Student: The target is a CinA C-terminal domain-containing protein from Micrococcales, possibly just one domain of it: MTLAADLVAELTRRRLTVAVAESLTGGALVSELVSVPGASAVVRGGVVAYQTELKHTLLGVDAELLARHGPVHPDVAASMATGVRDRLAADGHPADIGLATTGVAGPDPQSGHEPGTVFVGLAVPGGVRVVSLSLTGDRQAIRNATVSESLAVLDRWLVETRE

The starting binder is a nanobody: QVQLVESGGGSVQAGGSLRLSCAASGNILSFNTMGWFRQGPGKEREGVASINTESGFAYYTDSVKGRFTISQDNAKNTIYLQMNSLKPEDTAMYFCAGSIDKDYYYFFGKDYDYWGRGTQVTVSS

Computed backbone of the complex, before any changes:
Amino acid sequence: MTLAADLVAELTRRRLTVAVAESLTGGALVSELVSVPGASAVVRGGVVAYQTELKHTLLGVDAELLARHGPVHPDVAASMATGVRDRLAADGHPADIGLATTGVAGPDPQSGHEPGTVFVGLAVPGGVRVVSLSLTGDRQAIRNATVSESLAVLDRWLVETRE
Amino acid sequence: QVQLVESGGGSVQAGGSLRLSCAASGNILSFNTMGWFRQGPGKEREGVASINTESGFAYYTDSVKGRFTISQDNAKNTIYLQMNSLKPEDTAMYFCAGSIDKDYYYFFGKDYDYWGRGTQVTVSS
Repeated sequence: MTLAADLVAELTRRRLTVAVAESLTGGALVSELVSVPGASAVVRGGVVAYQTELKHTLLGVDAELLARHGPVHPDVAASMATGVRDRLAADGHPADIGLATTGVAGPDPQSGHEPGTVFVGLAVPGGVRVVSLSLTGDRQAIRNATVSESLAVLDRWLVETRE
Repeated sequence: QVQLVESGGGSVQAGGSLRLSCAASGNILSFNTMGWFRQGPGKEREGVASINTESGFAYYTDSVKGRFTISQDNAKNTIYLQMNSLKPEDTAMYFCAGSIDKDYYYFFGKDYDYWGRGTQVTVSS
């Protein structure tokens, strides 16, 4: 049983919904969750905000924040996670959880960051968390590890809040 | 050890304003995040506002957004909470907190290691 399957099962038990915002992972994170039978009960969907301006226009990330710090920044990840919860509202209800990825997959540096610099944003009831990653490998390895680590970030929060 | 000392609490009528201060005994830039938390009578402690001390970017809970403003003065090693349009439900003990974790936590009190003793805010009808 995959971590994604465990997450979908736990989210279902708790009646929590998740929305995903992606940059460097290009849709692979939401795809991993959707691959699980029954995911439609808990996964609202995903937004791929690959270009910097689209983080503002699609997800509501502050334009001044993006101009000053670029797209690879902990506050950008936090704002992407928060924004996707609202943007993927259903029947006036935001998603309970936002999970966001932004970073440098390489092979070239971006915005003053080396490949493997990744921020994972998690917006949940009661707060926002950003996990800073320093990943190794080529472009595909970095993207794959970001997906795995993002699921682990969500899993850690679910474990910490288990009743 | 860095100490956090809140001040500026008191009693005010609904619609009024207060400004809280949190003076740190050390450099506030040693914290990745700082924030204000509050605990009302018979309630759990909740986050109010948080700030990334390097970027200055601020975060607010929905119940205070538009009314409260968190800010920092690095030269004075102090953060502030400007509270406007106060409501009776804002009555609480307000705490300043700081996190030295390598990750960033906004409103997760358990991930903050440094806490002030609190300052009382009472808003009457």

Where does it sit?

Tutor: Its CDR3 runs along a target strand around Val128 to Ser132, while CDR2 meets a helix carrying Asp75 and Ala78. Numbering is sequential along each chain, without an antibody scheme. Every structure and outcome here is a computer prediction, with no measurement of binding behind it.

Student: What does the binder's alanine 58 to glycine do?

Tutor: It is predicted to be harmless. This CDR2 position makes no stable target contact with either residue. The starting design remains the reference, the best so far.

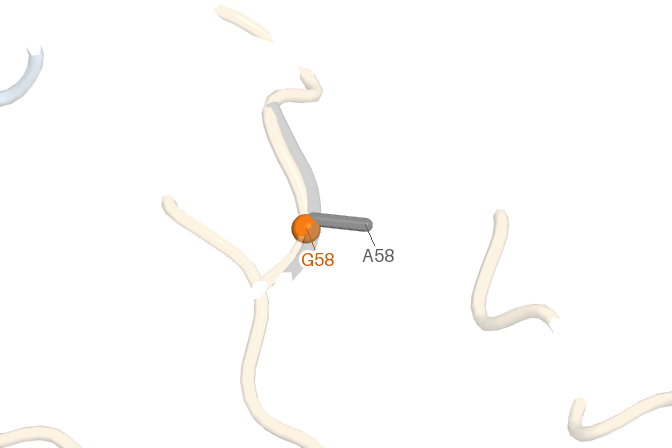
Alanine 58 to glycine, with no target residue near enough to draw; close-ups show old side chains in gray, new ones in orange and target residues in blue. Throughout, dashed lines are the polar contacts of just the one model drawn; the text counts only contacts that most of the models share.

Student: And tyrosine 104 to isoleucine, in CDR3?

Tutor: That mutant underperforms in silico. Isoleucine keeps the backbone hydrogen bond to the target's Val130 and still touches Pro74, but no longer nestles against Val130. The binder's Tyr59 also loses its hydrogen bond to Asp75. The larger ring probably bridges helix and strand better.

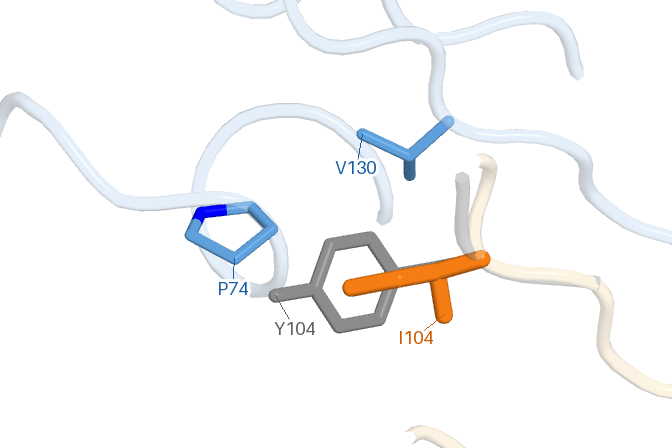
Tyrosine 104 to isoleucine, with target Pro74 and Val130.

Student: What about phenylalanine 108 to histidine?

Tutor: The mutation is predicted to be harmful. In CDR3, Phe108 covers the target's Val124, Gly127, Val128 and Arg129. Histidine trades that for a hydrogen bond to Arg129, apparently poor compensation on a largely nonpolar patch.

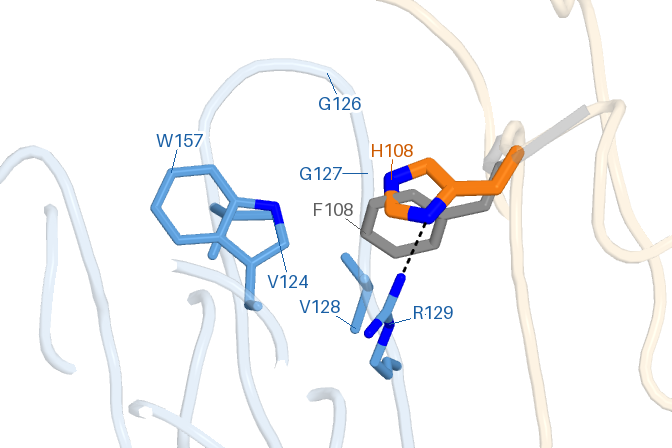
Phenylalanine 108 to histidine, with target Val124, Gly127, Val128 and Arg129.

Student: In CDR2, how does asparagine 52 to tyrosine fare?

Tutor: It underperforms badly in silico. Asn52 hydrogen-bonds to the target's Asp75, whereas tyrosine leans on His73 and Pro74 instead. The binder's Tyr59 loses its bond to Asp75 too, so the bulky ring may disrupt the polar network around that carboxylate.

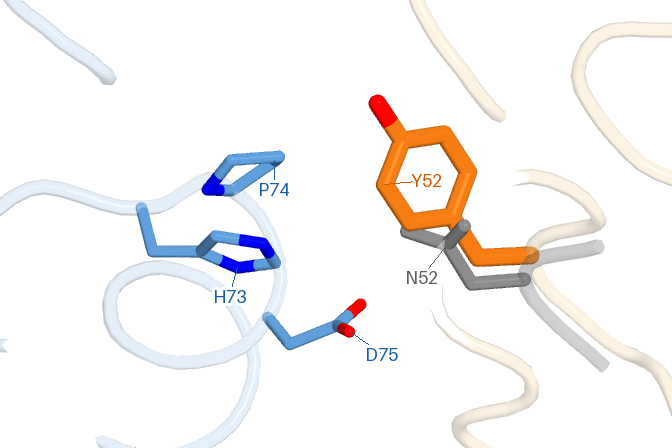
Asparagine 52 to tyrosine, with target His73, Pro74 and Asp75.

Student: What happens with phenylalanine 107 to methionine, in CDR3?

Tutor: This mutant outperforms the reference in silico and replaces it. Both residues rest on the target's Gly127, but other contacts shift. The binder's Phe57 leaves Asp62 and Leu65 for Ala78, Tyr59 reaches Val128, Phe108 reaches Gly126, and Asn52 sits less snugly against Asp75. Flexible methionine may let the loops settle differently.

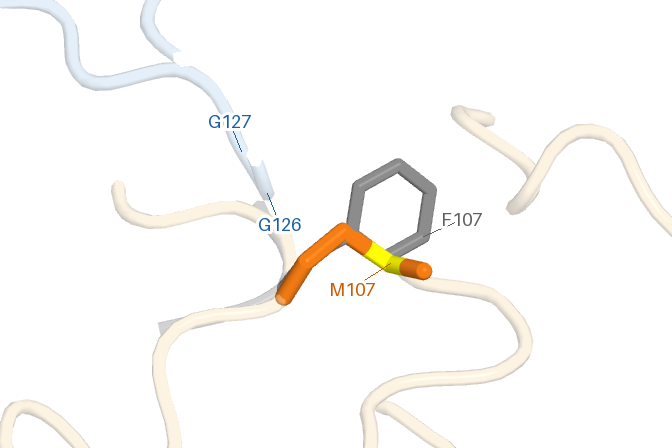
Phenylalanine 107 to methionine, with target Gly126 and Gly127.

Student: With Met107 carried forward, what about lysine 110 to isoleucine?

Tutor: It is predicted to be harmful. Lys110, in CDR3, forms a salt bridge with the target's Glu160, though it lies near the similarly charged Arg129. Isoleucine only grazes Arg129. Losing the bridge seems to outweigh any relief from repulsion.

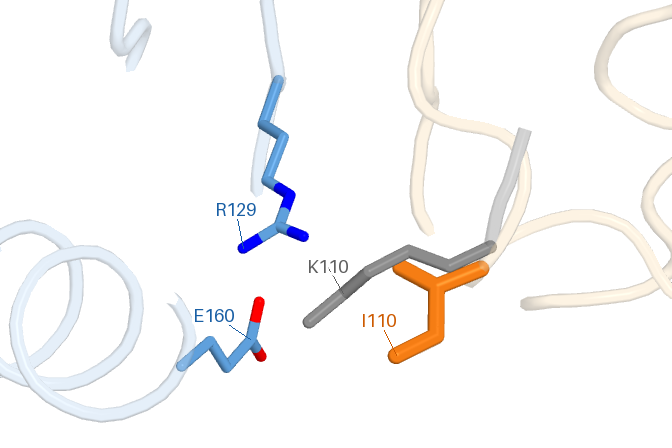
Lysine 110 to isoleucine, with target Arg129 and Glu160.

Student: And tyrosine 105 to tryptophan?

Tutor: In silico, it underperforms. Either CDR3 ring lies against the target's Arg129, but with tryptophan the binder's Asp111 loses its salt bridge to that arginine. Other contacts come and go, including a gained hydrogen bond from Tyr106 to Asp75. The bigger ring perhaps disturbs the arrangement around Arg129.

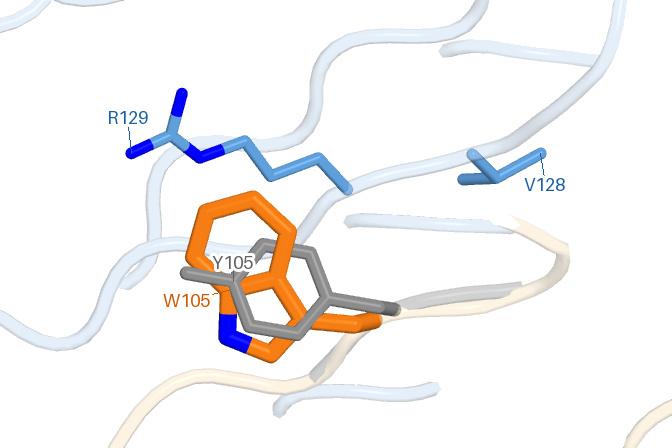
Tyrosine 105 to tryptophan, with target Val128 and Arg129.

Student: How about lysine 110 to arginine?

Tutor: The prediction is that it is harmless, and the reference keeps lysine. Arginine replaces the salt bridge by lying against the target's Glu160 and hydrogen-bonding to its backbone. Either way of engaging that residue appears to serve.

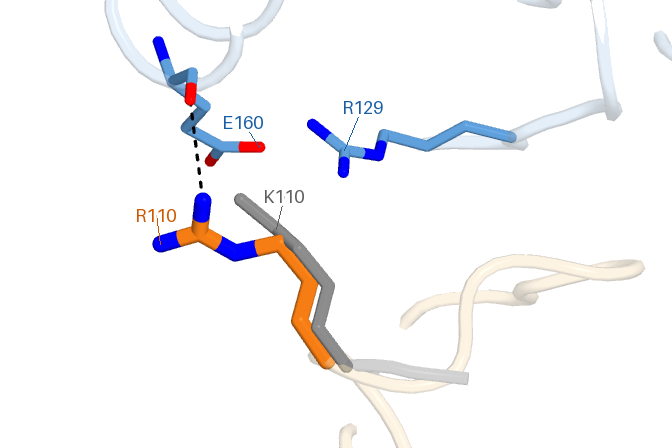
Lysine 110 to arginine, with target Arg129 and Glu160.

Student: What comes of phenylalanine 57 to tryptophan, in CDR2?

Tutor: It performs about like the reference in silico and is not kept. Both rings contact the target's Asp75 and Ala78, and the binder's Tyr59 now also touches Gly127. There seems to be room for a larger ring, but no reward.

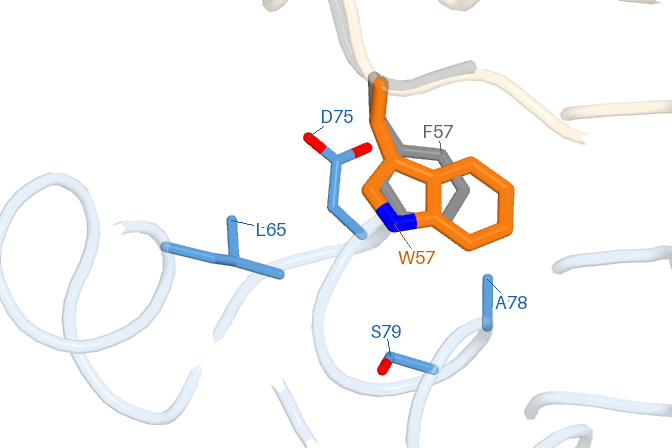
Phenylalanine 57 to tryptophan, with target Leu65, Asp75, Ala78 and Ser79.

Student: And tyrosine 106 to arginine, in CDR3?

Tutor: That is predicted to be very harmful. Tyr106 lies against the target's Val128 and hydrogen-bonds to it, backbone to backbone. Arginine loses both interactions and brings a positive charge near Arg129. The binder's Tyr105 also leaves Arg129, and Lys102 loses a hydrogen bond to Ser132's backbone. Repulsion plausibly loosens the loop from the strand.

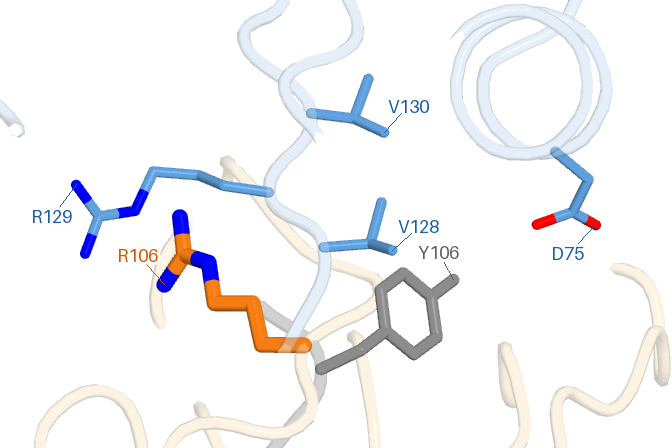
Tyrosine 106 to arginine, with target Asp75, Val128, Arg129 and Val130.

Student: What does aspartate 103 to asparagine do?

Tutor: It is predicted to be helpful, and this mutant becomes the reference. Both CDR3 residues touch the target's Val131 and hydrogen-bond to the backbone of Ser132, while the binder's Phe108 loses contact with Val128. The contacts don't explain the gain, though a neutral amide may be easier to tuck against valine than a charge.

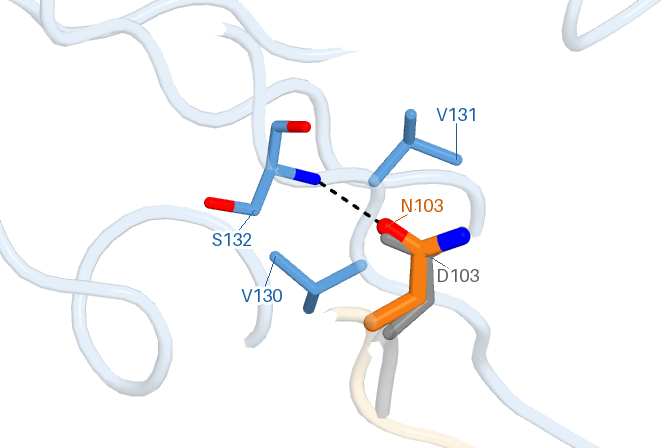
Aspartate 103 to asparagine, with target Val130, Val131 and Ser132.

Student: With Met107 and Asn103 in place, what about phenylalanine 108 to methionine?

Tutor: It underperforms by a wide margin in silico. Methionine keeps the target's Val124 and Gly127 and exchanges Gly126 for Val128 and Arg129. Elsewhere, binder contacts with Asp75 are gained, but Met107 leaves Gly127 and Phe57 leaves Ala78. Considering histidine too, this patch seems to favor a ring that is both flat and nonpolar.

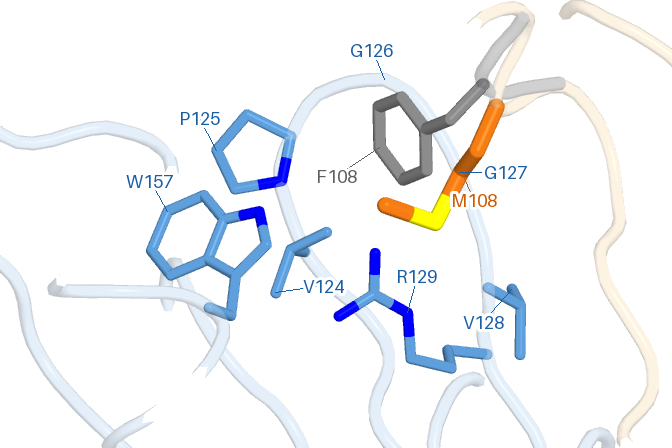
Phenylalanine 108 to methionine, with target Val124, Gly126, Gly127, Val128 and Arg129.

Student: How does tyrosine 106 to histidine compare?

Tutor: The mutant underperforms in silico. Histidine preserves both the backbone hydrogen bond and the contact with the target's Val128, so the contacts offer no explanation. A smaller, more polar ring may cover the valine less well.

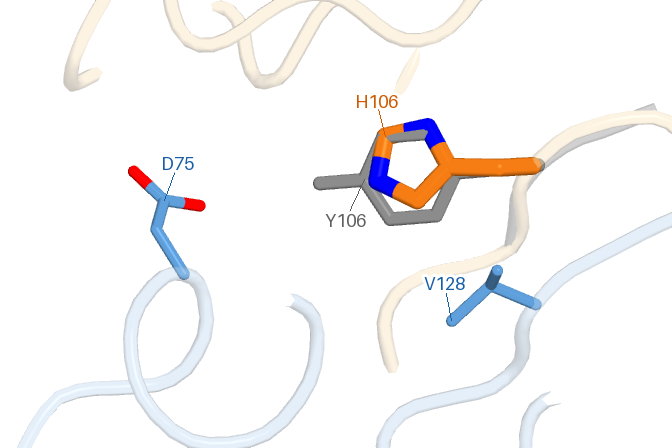
Tyrosine 106 to histidine, with target Asp75 and Val128.

Student: And phenylalanine 57 to histidine?

Tutor: The model predicts a harmful effect. Histidine stays against the target's Asp75 but loses Ala78. Since tryptophan keeps both and is tolerated, a sizeable hydrophobic ring probably matters here.

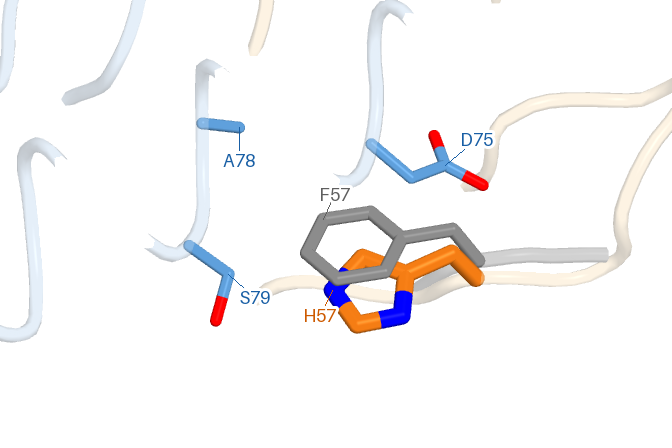
Phenylalanine 57 to histidine, with target Asp75, Ala78 and Ser79.

Student: What about lysine 110 to leucine?

Tutor: It is predicted to be harmful. The salt bridge to the target's Glu160 disappears, and leucine finds no lasting contact. As with isoleucine, a nonpolar side chain apparently cannot stand in for a long, basic one.

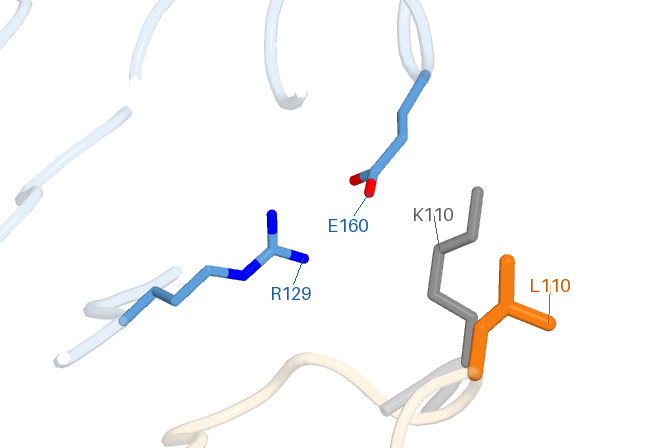
Lysine 110 to leucine, with target Arg129 and Glu160.

Student: Which design is best overall?

Tutor: The one combining phenylalanine 107 to methionine and aspartate 103 to asparagine. It far outperforms the start in silico, with a confidently predicted interface: QVQLVESGGGSVQAGGSLRLSCAASGNILSFNTMGWFRQGPGKEREGVASINTESGFAYYTDSVKGRFTISQDNAKNTIYLQMNSLKPEDTAMYFCAGSIDKNYYYMFGKDYDYWGRGTQVTVSS

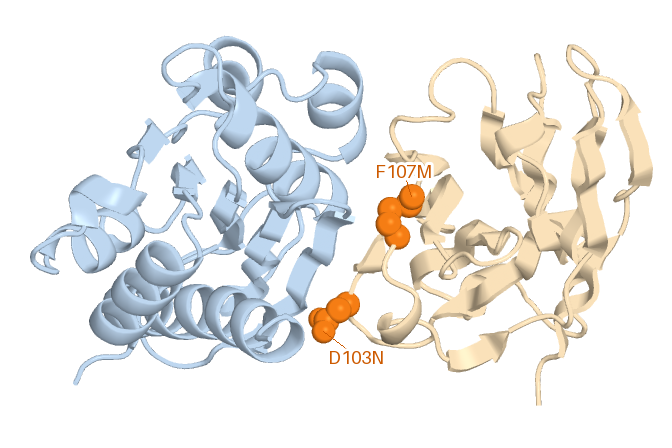
The final complex, with the target pale blue, the binder pale orange, and Asn103 and Met107 as orange spheres.

Student: So what does this target want from a binder?

Tutor: The predictions favor a CDR3 paired with the target strand, through backbone bonds from Tyr104 to Val130 and from Tyr106 to Val128. They favor neutral Asn103 beside Val131, Tyr105 against Arg129, flexible Met107 on Gly127 and Phe108 over Val124. Lysine or arginine at binder position 110 engages Glu160, and Asp111 pairs with Arg129. In CDR2, small polar Asn52 and Ser55 hydrogen-bond to Asp75, while phenylalanine or tryptophan at 57 covers Ala78.

They disfavor extra bulk at binder positions 52 and 105, arginine at 106, nonpolar residues at 110, and replacing the rings at 57, 104, 106 or 108 with smaller or more polar side chains.